Reading a minibinder's interface with RuvA

The binder covers a mostly helical surface of Mycoplasma RuvA, a subunit of the Holliday junction branch migration complex. Leucines, an isoleucine and a loop tyrosine lie there among lysines and acidic side chains.

Target sequence: MNDYINGLLHKIDDKYLYIELNNSGYRFLYLKTDLKDLKLNQNNQVYVAINVIDNVFKYYGFKNQLIRDLFELLININTIGEKTAFLILENYNYNELIDIFKNGRTDKILQLKGIGNYTARLIINSVQKELFNNKISDKKNKVITSLEKLGYKTKDIYKIIINIDEDMNIEDLTKYVLEQLSYLHN

Starting minibinder, 64 residues: MTYRYLLRKYRRENPYMAEVLEVLREIMGDDASFERFVAKFGSEAEFDAFMGRFAPHARAKVAQ

Modelled complex:
């Protein structure tokens, strides 16, 4: 799947961007908030996302790579579609979105039209889980796997290690984790 | 304190503690890093005290 396309933006309508590259025409659904960064009749780069609904492929183009990544995360949440994802992404900039998800600001999602309490909590919880659970550094993973060899439960190690600063060296990281584990079993 | 010294000591005194020490050395990656790690506990007596608190709670299953 293409990460981005860079080509001639020859048309914009209410629904699509139209980009020509290598004698092929591509059209992308887009965020209205990206319009200010799009230049008609010039080369534009857009980051691509794809969604499949009932065997119909929909293509989306974003000016910001991180916003494209958040879109993909949002539409993979069960019951969350492009409409809800666009609503969120058009009402908050990237820094606001990171603050909302990092700090569990369910109120900021709930205030958006058409999003109920259950859906707002589901969005916050699912994004928090994805942002915190999928990227364990090699350093942290080495500590985790080695301590599992000693018989410590993965759950206990994970609770201690997940939020530790990535800048901590292996000696300090290991000492801290071991001290916390010995404290838990006291 | 060197890794070799501590390993010999624990092999004589408590083979399980030697196994735990081997896992800690593996985490560190080399002897220099391991010695820096041990030094963060202070004296040999302080490290021994830590090992006494830590090791009894670890289950004895060492994979090489």
């Amino acid at each position: 799947m293409n990460d981005y396309i860079n080509g001639l933006l020859h048309k914009i309508d209410d629904k699509y961007l139209y980009i020509e590259l290598n004698n092929s025409g591509y059209r992308f659904l887009y965020l209205k908030t990206d319009l200010k960064d799009l230049k008609l009749n010039q080369n534009n780069q857009v980051y691509v996302a794809i969604n499949v609904i009932d065997n119909v492929f929909k293509y989306y183009g974003f000016k910001n790579q991180l916003i494209r990544d958040l879109f993909e995360l949002l539409i993979n949440i069960n019951t969350i579609g492009e409409k809800t994802a666009f609503l969120i992404l058009e009402n908050y900039n990237y820094n606001e979105l990171i603050d909302i998800f990092k700090n569990g600001r369910t109120d900021k999602i709930l205030q958006l039209k058409g999003i109920g309490n259950y859906t707002a909590r589901l969005i916050i919880n699912s994004v928090q889980k994805e942002l915190f659970n999928n990227k364990i550094s090699d350093k942290k993973n080495k500590v985790i796997t080695s301590l599992e060899k000693l018989g410590y439960k993965t759950k206990d190690i994970y609770k201690i290690i997940i939020n530790i600063d990535e800048d901590m060296n292996i000696e300090d990281l290991t000492k801290y984790v071991l001290e916390q584990l010995s404290y838990l079993h006291n | 304190m060197t890794y070799r010294y501590l390993l010999r000591k624990y092999r004589r005194e408590n083979p399980y503690m030697a196994e735990v020490l081997e896992v800690l050395r593996e985490i560190m990656g080399d002897d220099a890093s391991f010695e820096r790690f041990v030094a963060k506990f202070g004296s040999e007596a302080e490290f021994d005290a830590f090992m006494g608190r830590f090791a009894p709670h670890a289950r004895a299953k060492v994979a090489q």

Every structure and every effect on binding here is computed rather than measured. Residues cited with numbers above 140 belong to the target, and the rest to the binder. Each step alters the running best, initially the starting design.

Does predicted binding survive K40N/K61D intact? Binder Lys40 forms a salt bridge with target Asp172 and lies against Glu171 and Lys175, while Lys61 has no lasting contact. No, it weakens greatly, and the variant cannot be placed reliably on the target. Losing the salt bridge is a plausible cause, though the two swaps are not separated. Neither is kept.

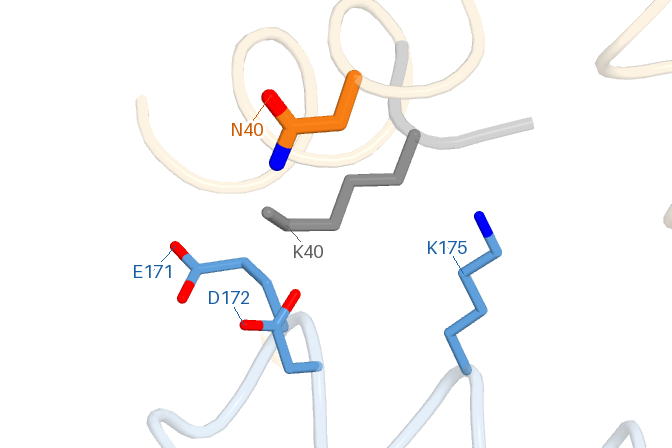
K40N beside target Glu171, Asp172 and Lys175, with the old side chain gray, the new one orange and target residues blue. In every panel, a dashed line is a polar contact in that particular model; the discussion ignores those that don't recur across predictions.

Should we expect V23L/F50H to make a better or a worse binder? Val23 rests on target Ser146 and Leu150, and Phe50 on Leu178. A far worse one is predicted, so the start stays. Leu23 meets Lys149 and Leu150, and His50 only grazes Glu179. Binder Phe54 loses its packing against Leu150 and Tyr152, although His57 and Lys61 gain contacts with the target loop. Together the swaps seem to unsettle the cover over the target's leucines.

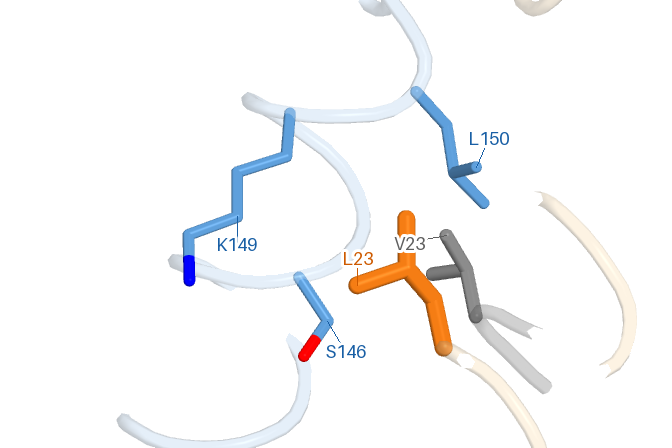
V23L with target Ser146, Lys149 and Leu150.

Is K40R/F54Y predicted to be the better binder? Lys40 pairs with target Asp172, while Phe54 touches Leu150, Tyr152 and Leu178 and hydrogen-bonds to Tyr152 through its backbone. No, it is predicted worse and is set aside. Arg40 preserves the lysine's contacts. Tyr54 keeps the backbone bond but trades its hydrophobic partners for Ser182, which makes it the likelier, though unproven, cause.

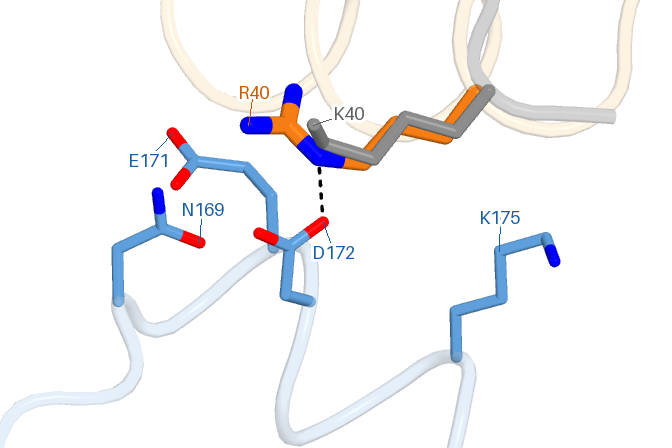
K40R with target Asn169, Glu171, Asp172 and Lys175.

Is F37V/A63L expected to bind more tightly or more loosely than the running best? Phe37 lies across target Glu171, Thr174 and Lys175, and Ala63 has no regular partner. Much more loosely, by the prediction, and no dependable bound arrangement emerges. Valine is probably too short to replace the ring, although Leu63 may contribute. Both swaps are dropped.

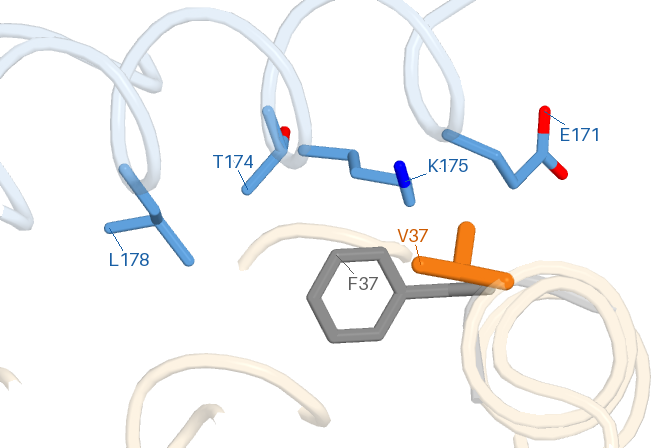
F37V, laid onto the earlier design's pose, with target Glu171, Thr174, Lys175 and Leu178.

Should we worry that M28D/A58L might harm binding? Met28 sits against target Ile170, Glu171 and Thr174, and Ala58 against Tyr152. Yes, binding is predicted to worsen sharply, with the binder's placement left uncertain, so the start stands. Aspartate would bring a negative charge beside Ile170 and Glu171, and leucine might crowd Tyr152. Either could explain the loss.

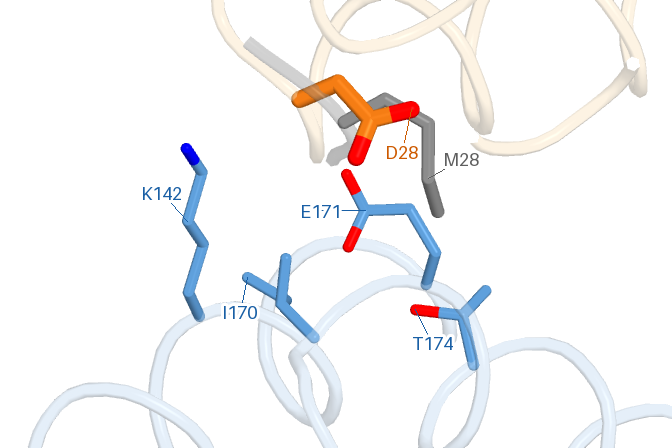
M28D with target Lys142, Ile170, Glu171 and Thr174.

Does modelled binding hold up under I27V/A63I? Ile27 touches target Ser146, Ile170 and Thr174, with a hydrogen bond from its backbone to Lys142, while Ala63 has no stable contact. No, it weakens, and the pair is discarded. Val27 keeps that bond and Ile170 and gains Val143, but loses Ser146 and Thr174. Binder Glu26 also loses its backbone bond to Lys142. Since Ile63 finds no steady partner, a less complete fit at position 27 is the likelier reason.

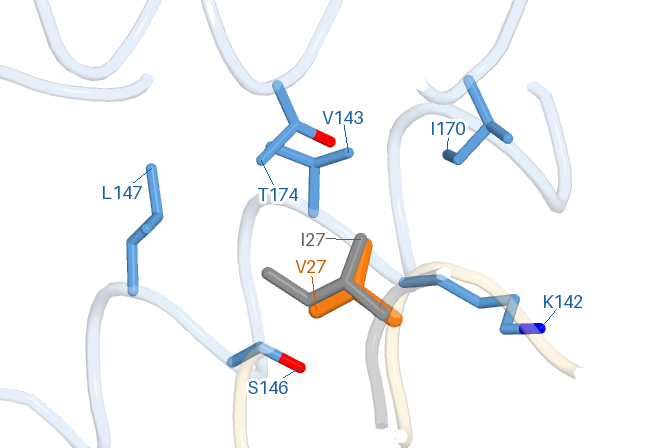
I27V with target Lys142, Val143, Ser146, Leu147, Ile170 and Thr174.

Is H57V predicted to improve on the running best? His57 only brushes target Tyr152, His185 and Asn186. No, it is predicted comparable, and the start remains. Val57 settles against Tyr152 and His185, but these contacts apparently add little.

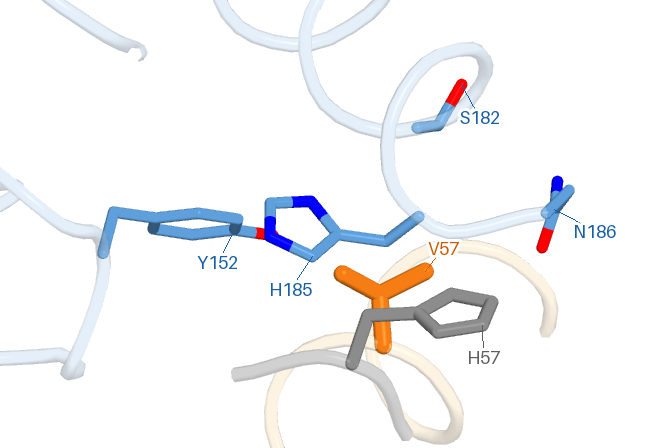
H57V with target Tyr152, Ser182, His185 and Asn186.

Would F54H tighten or loosen predicted binding? Phe54 lies against target Leu150, Tyr152 and Leu178, with its backbone bonded to Tyr152. Predicted binding tightens, and this variant becomes the running best. His54 stays on Leu178 and hydrogen-bonds to Tyr152 and Ser182, while binder His57 now leans on Tyr152. A compact polar ring seems to suit these two hydroxyls: phenylalanine's ring offers no comparable bonds, and the tyrosine tried earlier may be too long to make them.

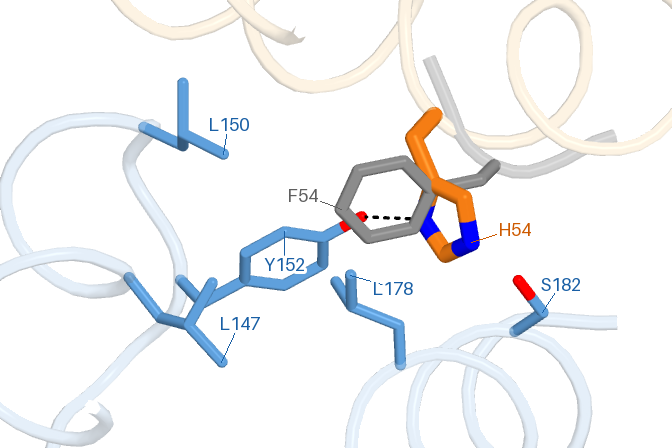
F54H with target Leu147, Leu150, Tyr152, Leu178 and Ser182.

Is I27Y cause for concern? Ile27 nestles among target Ser146, Ile170 and Thr174. Yes, predicted binding falls steeply, no trustworthy placement is found, and isoleucine stays. The space probably cannot take a large ring. Taken with the valine variant, this suggests a narrow tolerance for size.

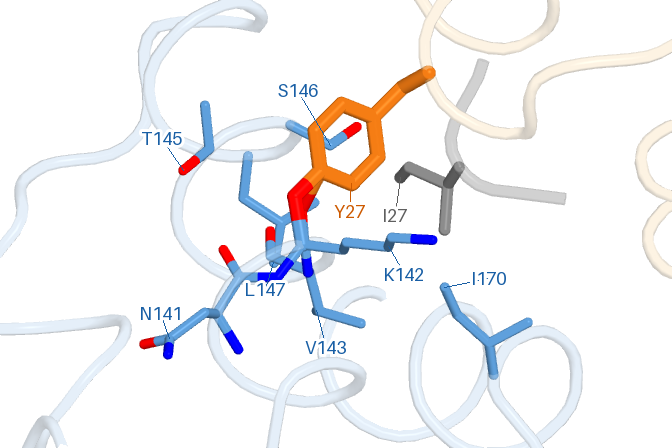
I27Y with target residues including Lys142, Val143, Ser146, Leu147 and Ile170.

Does computed binding come through F41Y/R53K intact? Phe41, in a binder loop, touches target Lys175, and Arg53 just reaches Ser182. No, it weakens, and neither swap is retained. Tyr41 and Lys53 meet the same partners in the same way, so the contacts do not explain the loss.

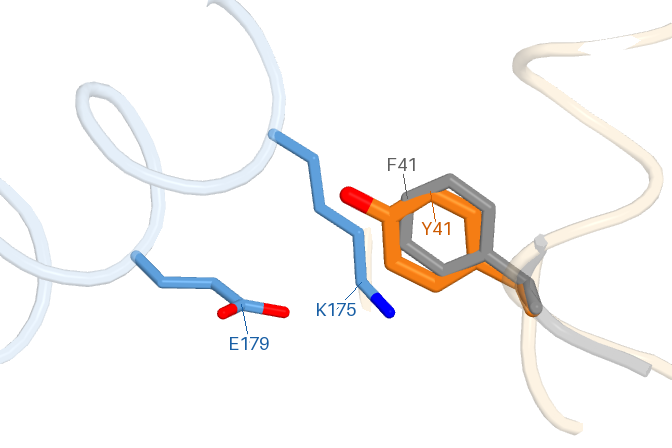
F41Y with target Lys175 and Glu179.

Does S33T/H57V make a better or a worse binder in the model? Ser33 hydrogen-bonds to target Glu171, and His57 rests on Tyr152. A better one is predicted, and both swaps join F54H in the running best. Thr33 lies against Glu171 without the hydrogen bond, and Val57 covers Gly151 as well as Tyr152. Closer packing at either site may help. H57V alone changed little, but that was beside Phe54, so neither swap can claim the gain.

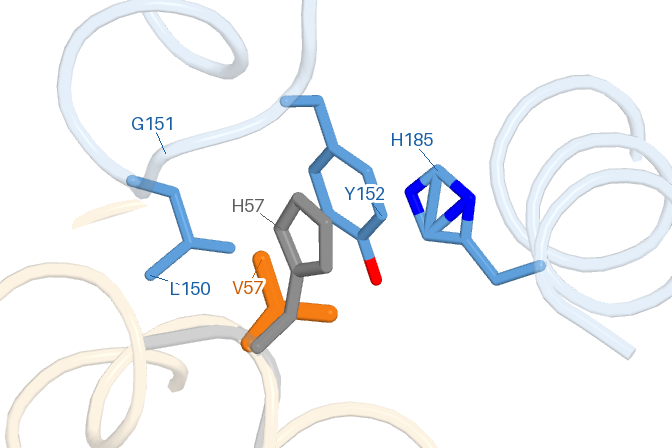
H57V with target Leu150, Gly151, Tyr152 and His185.

Is R53P predicted to be the better binder here? Arg53, in the binder's fourth helix, skims target Ser182. No, it is predicted comparable and is not carried forward. Pro53 and His54 both press against Ser182, and Phe50 gains Lys175 and Glu179. The usual cost of proline within a helix may offset the added packing.

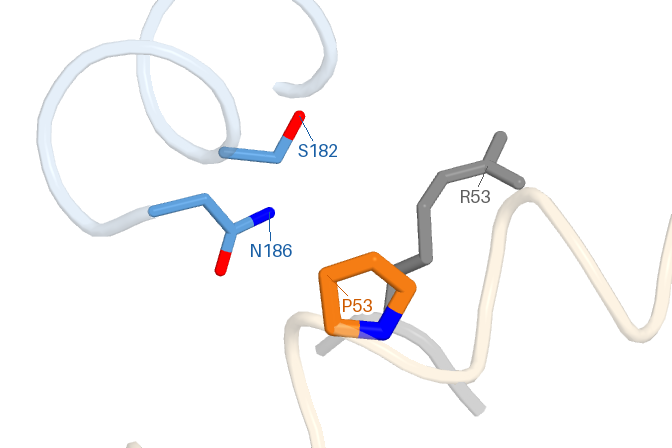
R53P with target Ser182 and Asn186.

Is E26K/K61V expected to hold the target more tightly or more loosely? Glu26 forms a salt bridge with target Lys149 and bonds through its backbone to Lys142. Lys61 by now touches Lys149 and Gly151 and hydrogen-bonds to the backbone of Lys149. Far more loosely, the prediction says, so both swaps are dropped. Lys26 retains only the backbone bond, and Val61 scarcely reaches Leu150. Both links to Lys149 are gone, and repulsion between lysines may add to the damage.

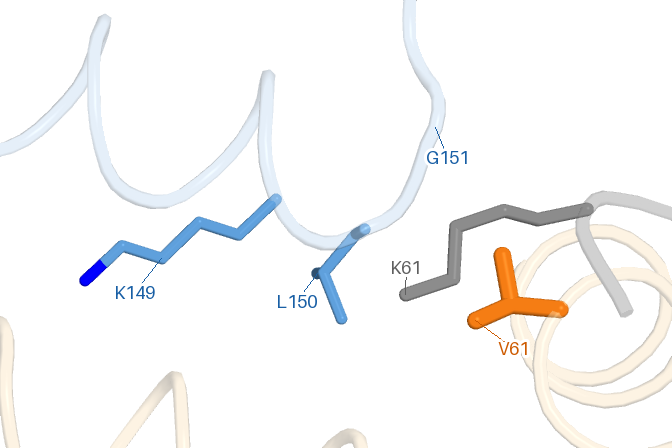
K61V with target Lys149, Leu150 and Gly151.

Need we worry about E26Q/I27Q? Glu26 pairs with target Lys149, Ile27 sits among Ser146, Ile170 and Thr174, and both backbones bond to Lys142. Yes, binding is predicted to be far worse, and the running best is unchanged. Gln26 hardly meets Lys149. Gln27 touches Lys142, Val143 and Ser146 and hydrogen-bonds to Ser146 and Thr174, but leaves Ile170. The new bonds apparently cannot repay the lost salt bridge, backbone bonds and hydrophobic contact.

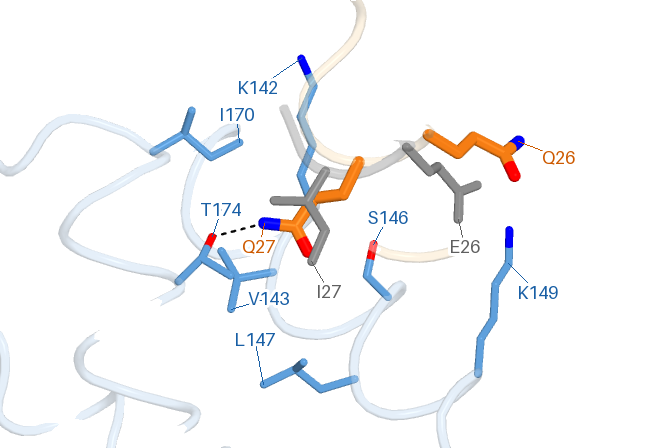
E26Q/I27Q with target Lys142, Val143, Ser146, Leu147, Lys149, Ile170 and Thr174.

Does predicted binding survive E19I/L24I? Glu19 lightly touches target Leu150, and Leu24 is only just in reach of Thr174 and Leu178. Yes, and it improves, so both swaps are kept. Ile24 now sits against Leu178, while Ile19 remains at the fringe of Leu150. Binder Ile27 gains Val143, Phe50 gains Glu179 and Arg53 settles on Ser182, although Lys61 loses its hydrogen bond to Lys149. The gain may reflect snugger overall seating, and cannot be assigned to either swap alone.

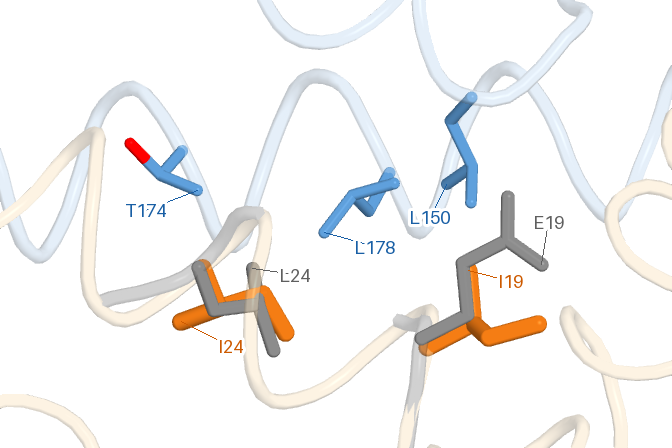
E19I/L24I with target Leu150, Thr174 and Leu178.

The best design of the series carries E19I/L24I/S33T/F54H/H57V. It has a confidently modelled interface and is predicted to bind far better than the start.

Its sequence: MTYRYLLRKYRRENPYMAIVLEVIREIMGDDATFERFVAKFGSEAEFDAFMGRHAPVARAKVAQ

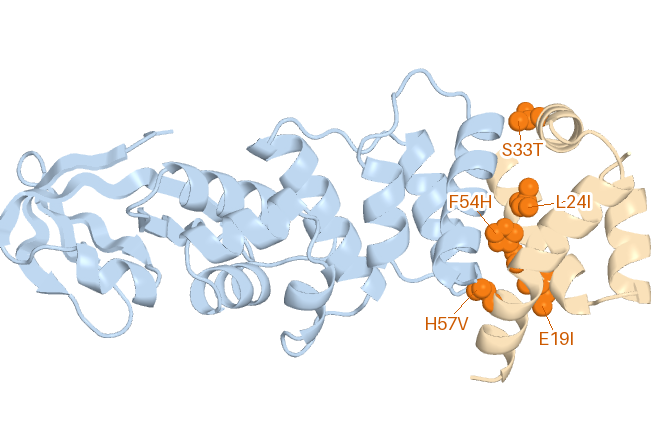
The whole final complex, with the target pale blue, the binder pale orange and side chains that differ from the start as orange spheres.

The predictions favor a hydrophobic center on the binder. Val20 and Val23 cover target Leu150, Ile24 and Phe50 cover Leu178, Ile27 and Met28 meet Ile170 and Thr174, and Phe37 spans Glu171, Thr174 and Lys175. Around that center they favor complementary charges, with binder Glu26 facing Lys149, Arg36 facing Glu171 and Lys40 facing Asp172. Near the target loop they prefer a small hydrogen-bonding ring at position 54, with Val57 and Lys61 alongside in the best design.

They disfavor a bulky ring at position 27. On the less direct evidence of paired swaps, they also argue against a shorter or polar residue there, shrinking Phe37, putting charge at 28 or a polar ring at 50, enlarging Val23, placing tyrosine at 41 or 54, and breaking the salt bridges at 26 and 40.